# Editing a minibinder against an RNA polymerase sigma factor

The target is an RNA polymerase sigma factor from Flavobacteriaceae, or possibly one domain of it.

Target sequence: MQEEELIKKLQHKNGKEEAFRFLVKRYKRPLYALVRKITIDHEDANEVTQLTFIKAFKYIDGFKGNSKIYTWLYTIARREAIQFMHEKAKQRNTSIEELSLTAMEQLKAHSTYYSGDEIQLKLQKAVAMLPQKQREVFNMKYFDNLKYSEISEITGTSEGGLKANYHLAVNNLKANLQLD

Starting binder: GDEEREELLSALQRGEDDPERLEAMFERLVAKMGDSEEDQELRKFFRFAVDGVAEEARQQAKYKATFGDKKNGPEFQEAARVFRRMMRGEDDQ

Backbone model:
Amino acid sequence: MQEEELIKKLQHKNGKEEAFRFLVKRYKRPLYALVRKITIDHEDANEVTQLTFIKAFKYIDGFKGNSKIYTWLYTIARREAIQFMHEKAKQRNTSIEELSLTAMEQLKAHSTYYSGDEIQLKLQKAVAMLPQKQREVFNMKYFDNLKYSEISEITGTSEGGLKANYHLAVNNLKANLQLD
Amino acid sequence: GDEEREELLSALQRGEDDPERLEAMFERLVAKMGDSEEDQELRKFFRFAVDGVAEEARQQAKYKATFGDKKNGPEFQEAARVFRRMMRGEDDQ
């Protein structure tokens, strides 16, 4: 199904539910992967992914086609995940960084690693301790190999701001990993 | 000077999210900077970093104004009902 046809069906009462089923089937896994990098916790990532599609269903009539539908979904998912983490941190009187470290340690405690070696796990833990904006740009630039222009389109942050945050992230990682 | 630079850098590195505090730190730093090429590059770096904190706050507010439905609203609940029906595995027949 072509994206233009999909968007038209999503914005029309006839066939909207069928088109939305297609949208969910096509984009659920990529959106979950993005959200998981923010929430780390599996159950939190599922909840945020669900909220993303519910809001997409409600607000699709306002989608103007200025971007690809995936970019629009990605924007919603990112904002919901960030908001979820802020609310969770506030409710527990803690920081997003502490929530992220706790979630990473809980994954390790279940004796299952998603990555195969100790060096990669050490890096993931250090990345989890980064302030949220620094962690986000580091994940997108270093792990996802996105260009700053693509990250800027997704996040709404200027390329200059992204470069600054990436520099800050790298400096924090060097300090936290005690690299000579 | 070096003290103002390290103060602002440290605040940014730890994730300070108060745009007014960061702006005050930036203004103190700029007041003591010269016009060397290095100073101009540092000024640009810190300008972008500090502006990014304010821009993120504004974009989050815009998002909440557009997408900030209460979970109890009837339109939100209808969308949630549709999504949950679909997620019971009826999509992959």

All structures and binding changes here are computed predictions, not lab measurements.

## Arginine in place of Glu56, valine in place of Ala79

Problem: In the starting binder, our first template, Glu56 forms salt bridges with target Arg78 and Arg79 and touches Lys133. Binder Ala79 meets target Phe57. What are these edits likely to do to binding?

Solution: Likely diminish it greatly. The candidate has no reliable placement, perhaps because arginine brings positive charge to an already positive patch.

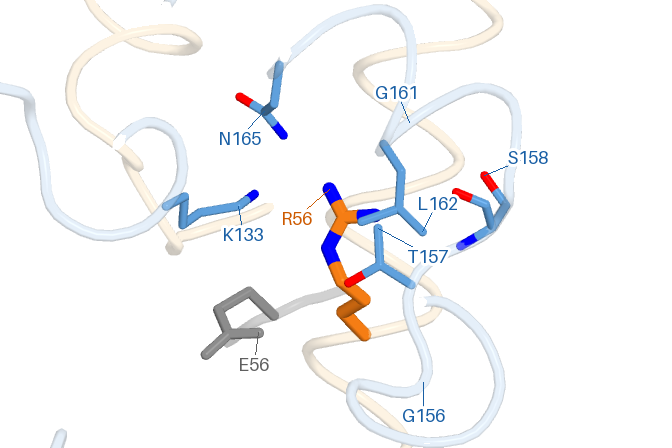
Arginine in place of Glu56, overlaid on the template's pose near target Lys133 and Thr157 (old side chain gray, new orange, target blue). Each close-up shows one of several predicted models, with close polar atoms joined by dashes; the description keeps to bonds found in a majority of the models.

## Leucine in place of Phe83, glycine in place of Met87

Problem: Binder Phe83 nestles among target Phe20, Val24, Gln50, Phe53 and Ile54; binder Met87 grazes target Val24 and Lys28. Are the edits a help, a hindrance or neither?

Solution: Neither, as predicted, so the template stays. Leu83 keeps the same partners and Gly87 has no steady one, suggesting that position 83 needs no aromatic ring.

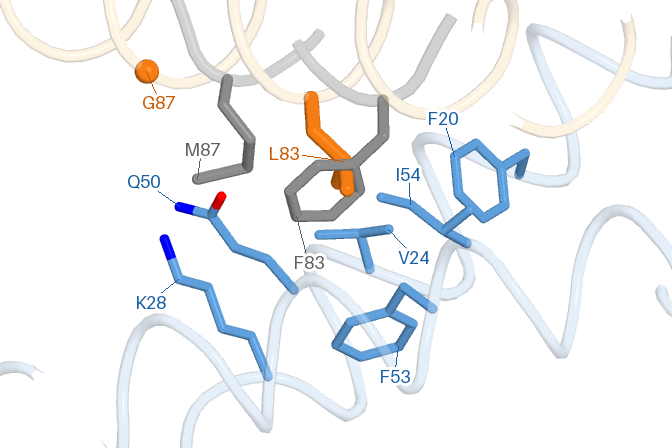
Leucine and glycine in place of Phe83 and Met87, near target Phe20, Lys28 and Phe53.

## Alanine in place of Val82, glutamine in place of Met86

Problem: On binder helix 4, Val82 touches target Glu17 and Phe57, and Met86 touches target Phe20 and Arg21. Would these edits likely compromise the binder's hold?

Solution: Yes, likely severely. No convincing complex emerges. Shrinking one side chain and making another polar may strip away hydrophobic packing.

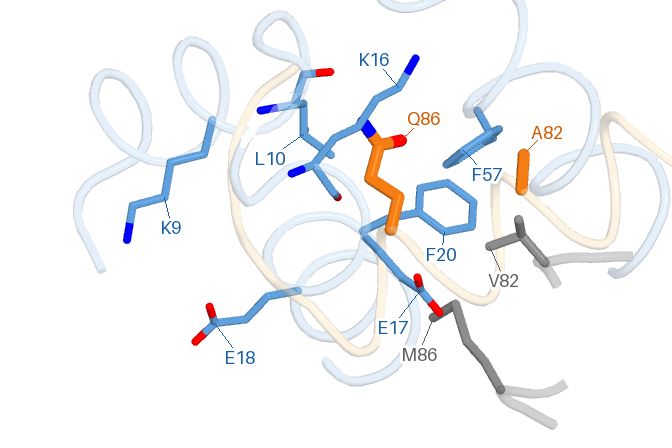
Alanine and glutamine in place of Val82 and Met86, overlaid on the template's pose near target Glu17, Phe20 and Phe57.

## Glutamate in place of Arg84, leucine in place of Met86

Problem: Binder Arg84 only brushes target Gln50, while binder Met86 rests on target Phe20 and Arg21. What is this pair likely to do to binding?

Solution: Likely nothing, and neither edit is kept. The contacts persist, presumably because leucine is a fair hydrophobic substitute and position 84 is peripheral.

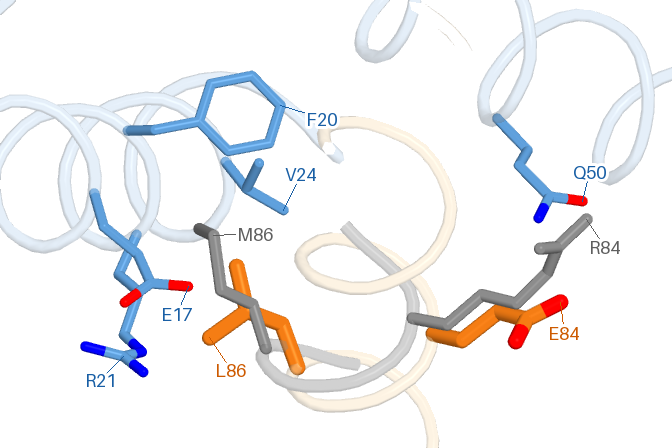
Glutamate and leucine in place of Arg84 and Met86, near target Phe20, Arg21 and Gln50.

## Serine in place of Ala79, leucine in place of Arg85

Problem: Binder Ala79 touches target Phe57, and binder Arg85 pairs with target Glu17. What's the verdict: help, hindrance or neither?

Solution: Neither, really, for predicted binding, and the template stands. Ser79 meets target Lys58, and Leu85 makes no lasting contact, so that salt bridge seems dispensable.

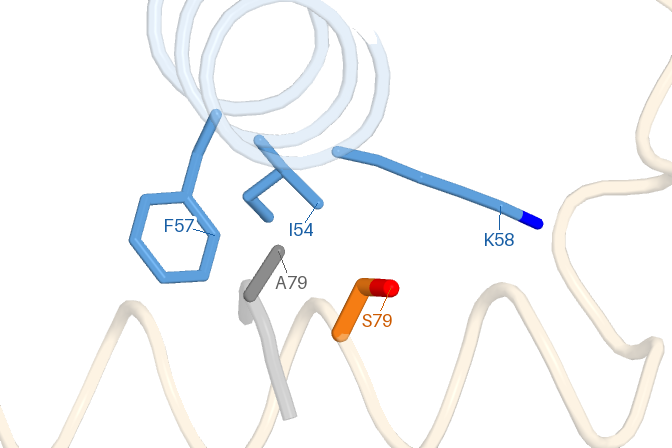
Serine in place of Ala79, near target Ile54, Phe57 and Lys58.

## Arginine in place of Gln59, serine in place of Met86

Problem: Binder Gln59 hydrogen-bonds to target Arg79 and the Gly156 backbone; binder Met86 covers target Phe20 and Arg21. Is the hold likely to suffer?

Solution: Yes, a large loss is predicted, with no dependable pose. Repulsion from target Arg79 or lost packing on Phe20 could be responsible.

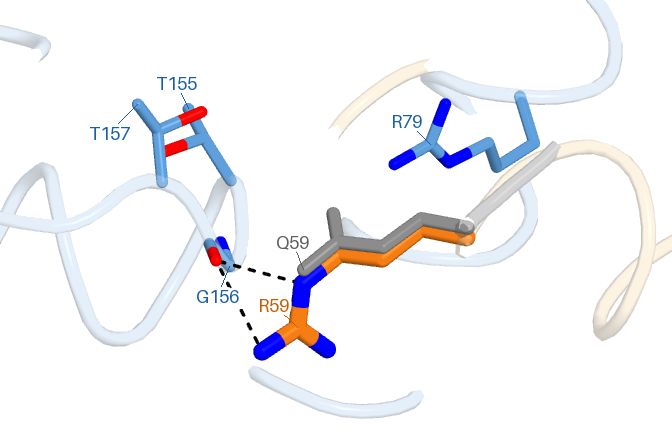
Arginine in place of Gln59, near target Arg79 and Gly156.

## Phenylalanine in place of Gly52, serine in place of Glu56, isoleucine in place of Met86

Problem: The binder's Gly52 backbone hydrogen-bonds to target Lys133, its Glu56 pairs with target Arg78 and Arg79, and its Met86 meets target Phe20 and Arg21. How is binding likely to respond?

Solution: It likely falls sharply. The candidate's placement is uncertain, leaving no contacts to explain why.

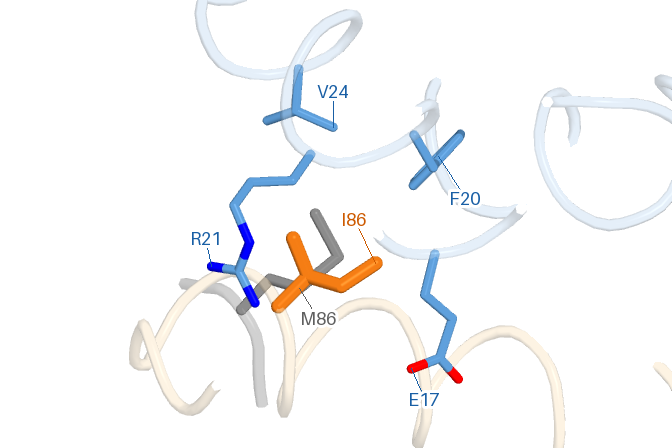
Isoleucine in place of Met86, near target Phe20, Arg21 and Val24.

## Threonine in place of Leu9, arginine in place of Gln13, aspartate in place of Phe76

Problem: On binder helix 1, Leu9 skims target Leu168, and the Gln13 backbone hydrogen-bonds to target Gln134 and Asn172. Binder Phe76 lies against target Leu51, Ile54 and Lys55. Help, hindrance or neither?

Solution: A major predicted hindrance, without a credible pose. Charged aspartate on a hydrophobic surface is a plausible cause, though it isn't tested alone.

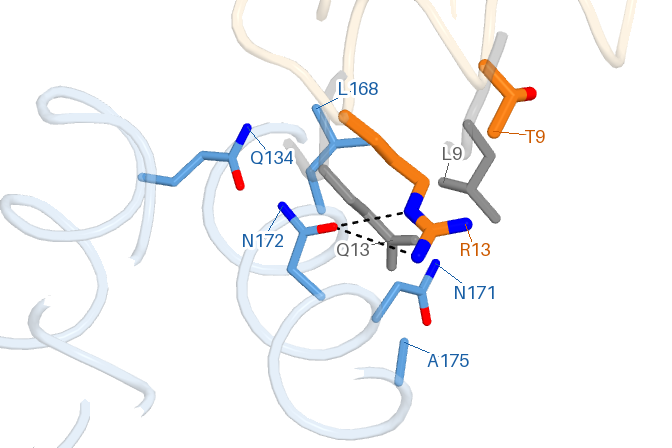
Threonine and arginine in place of Leu9 and Gln13, near target Gln134, Leu168 and Asn172.

## Phenylalanine in place of Gly52, leucine in place of Thr66, methionine in place of Phe67

Problem: Along binder helix 3, Gly52 hydrogen-bonds to target Lys133, Thr66 grazes target Tyr59, and Phe67 sits among target Tyr59, Trp72 and Ile76. Would these edits likely loosen the hold?

Solution: Yes, probably by a lot. No clear binding mode appears, possibly because methionine fits that aromatic cluster less well than a ring does.

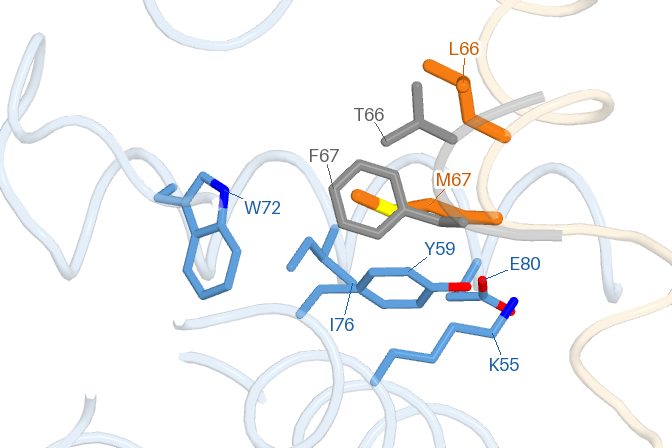
Leucine and methionine in place of Thr66 and Phe67, overlaid on the template's pose near target Tyr59 and Trp72.

## Phenylalanine in place of Gly52, isoleucine in place of both Phe83 and Met86

Problem: Binder Gly52 offers target Lys133 only a backbone hydrogen bond, while binder Phe83 and Met86 share the patch around target Phe20. What's this trio likely to do to binding?

Solution: Likely enhance it, and this candidate becomes the template. Phe52 reaches target Lys133, Thr157, Gly161, Leu162 and Asn165. Ile83 trades target Val24 and Gln50 for Phe57, while Ile86 adds target Glu17 and Val24. Broader packing probably helps, but context seems to matter, since Phe52 and Ile86 fare poorly alongside Ser56 and Phe83.

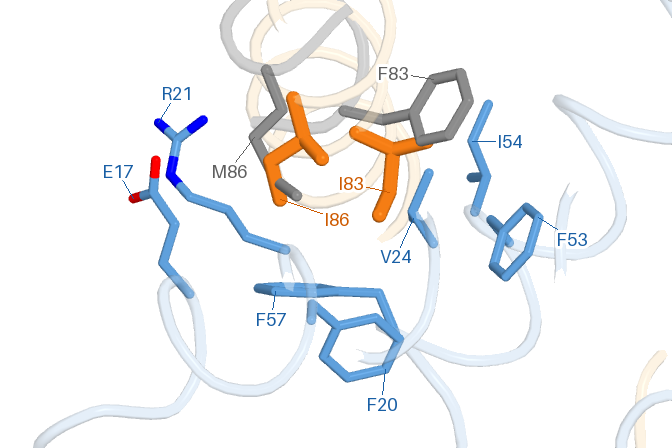
Isoleucines in place of Phe83 and Met86, near target Phe20, Val24 and Phe57.

## Valine in place of Tyr63, methionine in place of Phe67, asparagine in place of Asp69

Problem: Binder Tyr63 touches target Ile76 and Arg79 and hydrogen-bonds to Glu80. Binder Phe67 meets target Tyr59 and Trp72, and the binder's loop residue Asp69 pairs with target Lys58. Do the edits help, hinder or do neither?

Solution: They are predicted to hinder greatly, leaving no trustworthy pose. Removing two rings and a charge may undo the middle of the interface.

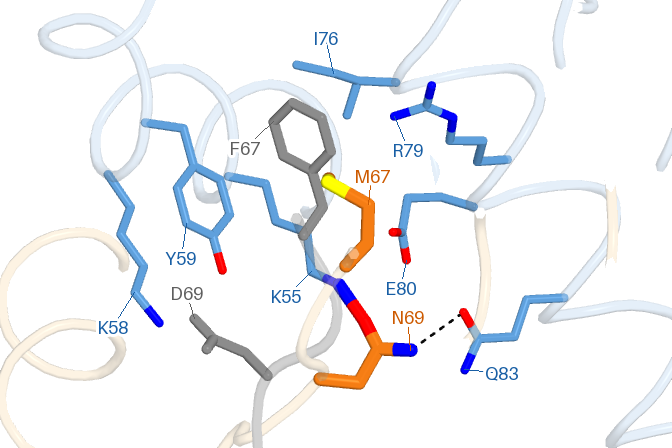
Methionine and asparagine in place of Phe67 and Asp69, near target Lys58, Tyr59 and Ile76.

## Alanine in place of Arg14, serine in place of Gly73

Problem: Binder Arg14 brushes target Pro131, and Gly73, in a binder loop, has no steady partner. Would the edits likely compromise the hold?

Solution: Unlikely; it probably tightens, and both edits join the template. Ala14 and Ser73 merely graze target Pro131 and Lys58, respectively, so the contacts don't explain the gain.

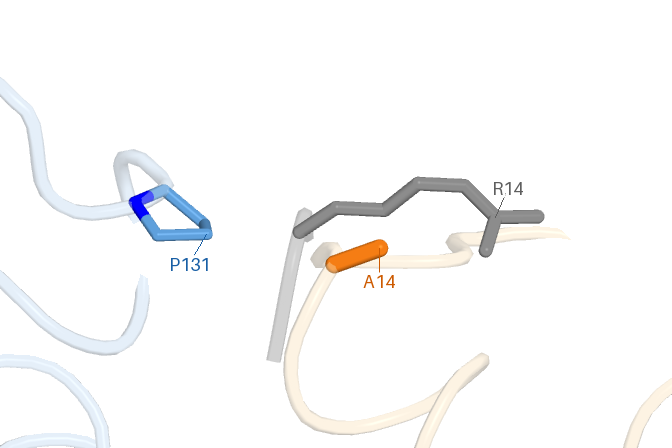
Alanine in place of Arg14, near target Pro131.

## Glycine in place of Phe48, alanine in place of Phe52

Problem: Binder Phe48 lies over target Gly160, and binder Phe52 spans the surface around target Gly161 and Leu162. What is the likely effect on binding?

Solution: It likely weakens, so the template stays. Gly48 hardly reaches the target, and Ala52 retains only target Gly161. The rings probably supply the bulk to cover this glycine-rich surface.

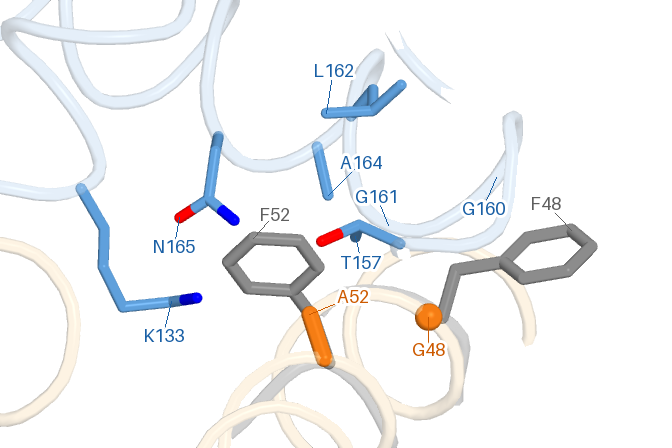
Glycine and alanine in place of Phe48 and Phe52, near target Gly160, Gly161 and Leu162.

## Serine in place of Glu56, aspartate in place of Gln60

Problem: Binder Glu56 pairs with target Arg78 and Arg79 but also sits near the target's like-charged Glu136. Binder Gln60 hydrogen-bonds to target Arg79. A help, a hindrance or neither?

Solution: A predicted help, and both edits carry forward. Asp60 forms salt bridges with target Arg79 and Lys133, while Ser56 still touches that lysine. Moving the negative charge may preserve attraction while easing repulsion. The earlier Ser56 candidate lacks this replacement charge, which could explain its poor showing.

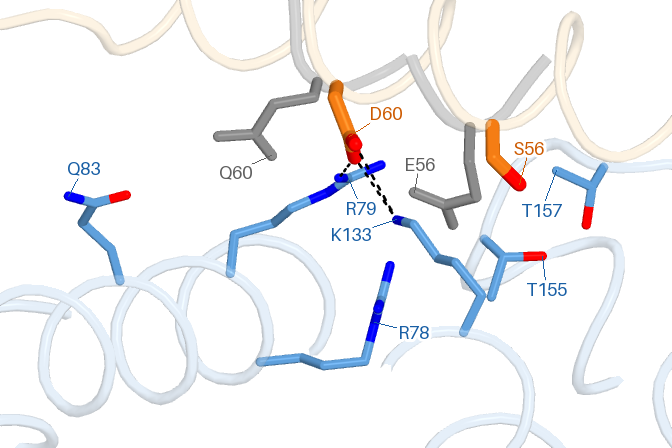
Serine and aspartate in place of Glu56 and Gln60, near target Arg78, Arg79 and Lys133.

## Tyrosine in place of Leu12, glutamate in place of Tyr63, arginine in place of Ala79

Problem: The binder's Leu12 contacts target Gln134 and Leu168, its Tyr63 hydrogen-bonds to target Glu80, and its Ala79 meets target Phe57. Is the hold likely to slip?

Solution: Yes, likely a long way, and no reliable complex emerges. Glutamate may repel target Glu80, and the two larger side chains may crowd their sites.

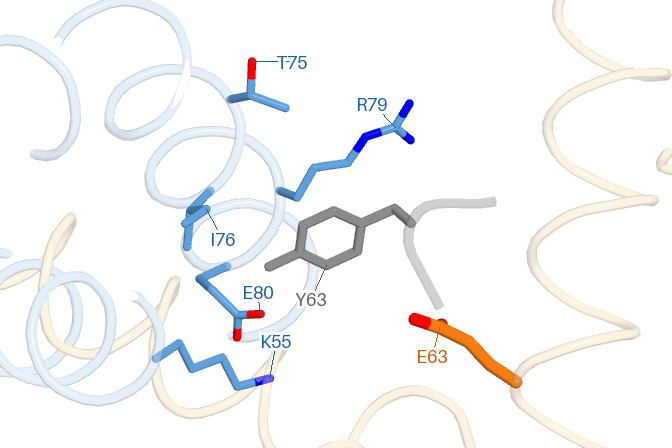
Glutamate in place of Tyr63, overlaid on the template's pose near target Ile76, Arg79 and Glu80.

## Tryptophan in place of Phe76, asparagine in place of Val82

Problem: Binder Phe76 rests on target Leu51 and Ile54, and binder Val82 on target Glu17 and Phe57. What are these edits likely to do to binding?

Solution: Likely diminish it greatly. Trp76 adds target Lys55, but Asn82 loses target Glu17, and contacts elsewhere with target Gln134 and Ile76 drop away. The bigger ring or the polar amide may disturb how the binder sits.

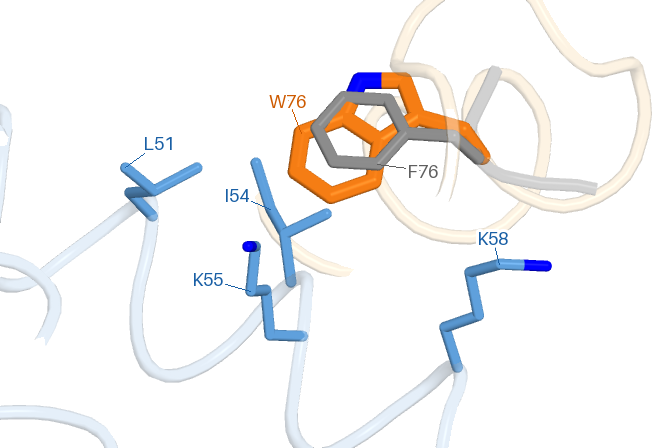
Tryptophan in place of Phe76, near target Leu51, Ile54 and Lys55.

## Threonine in place of Ile83, phenylalanine in place of Ile86

Problem: Binder Ile83 touches target Phe20, Phe53, Ile54 and Phe57; binder Ile86 touches target Glu17, Phe20, Arg21 and Val24. What's the verdict: help, hindrance or neither?

Solution: A large predicted hindrance. Thr83 loses target Phe20 and Phe57. Phe86 keeps its partners, but the binder shifts and helix 1 loses contacts with target Gln134 and Leu168. Added polarity beside added bulk may spoil the fit.

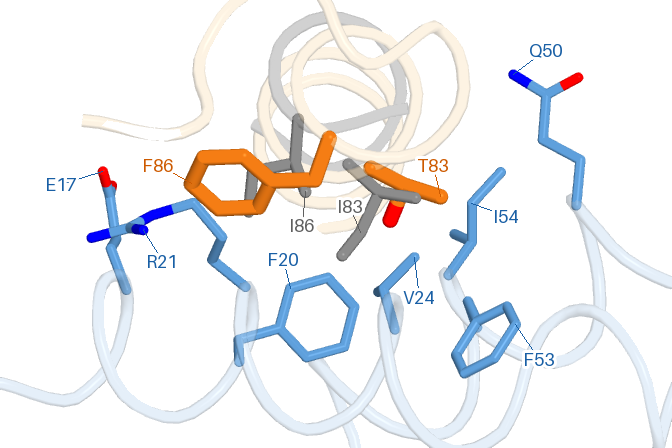
Threonine and phenylalanine in place of Ile83 and Ile86, near target Phe20, Val24 and Phe53.

## The resulting design

The best candidate carries Ala14, Phe52, Ser56, Asp60, Ser73, Ile83 and Ile86, and is predicted to bind far better than the starting binder.

Final sequence: GDEEREELLSALQAGEDDPERLEAMFERLVAKMGDSEEDQELRKFFRFAVDFVAESARQDAKYKATFGDKKNSPEFQEAARVIRRIMRGEDDQ

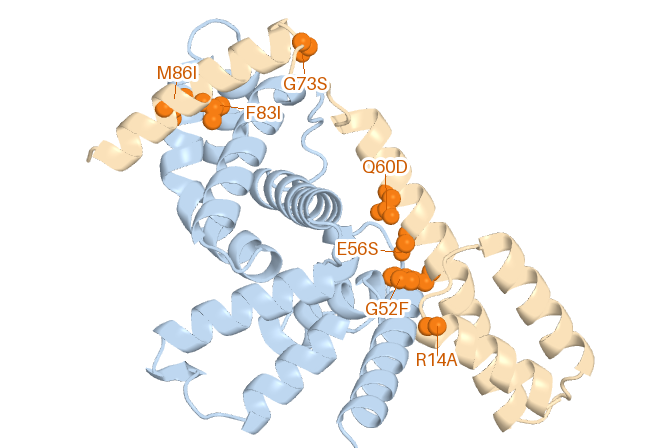
The whole final complex, with the target pale blue, the binder pale orange and side chains that differ from the start as orange spheres.

## What this target wants

Because the edits come in groups, each position's role is an inference. On binder helix 4, the predictions favor hydrophobic side chains facing the target surface around Phe20, Ile54 and Phe57: phenylalanine at 76, valine at 82 and isoleucine at 83 and 86, with something small at 79.

On helix 3, they favor rings at 48 and 52 over target Gly160 and Gly161, and at 63 and 67 around target Ile76. They also favor an acidic residue facing target Arg79, best supplied by Asp60 alongside Ser56. Binder Leu12, Gln13 and Phe45 contact the region around target Gln134 and Leu168, while binder Asp69 pairs with target Lys58.

The predictions argue against positive charge at binder positions 56 and 59, polar residues in helix 4's hydrophobic core positions (76, 82, 83 and 86), extra bulk at 76 or 79, and removing the rings from helix 3.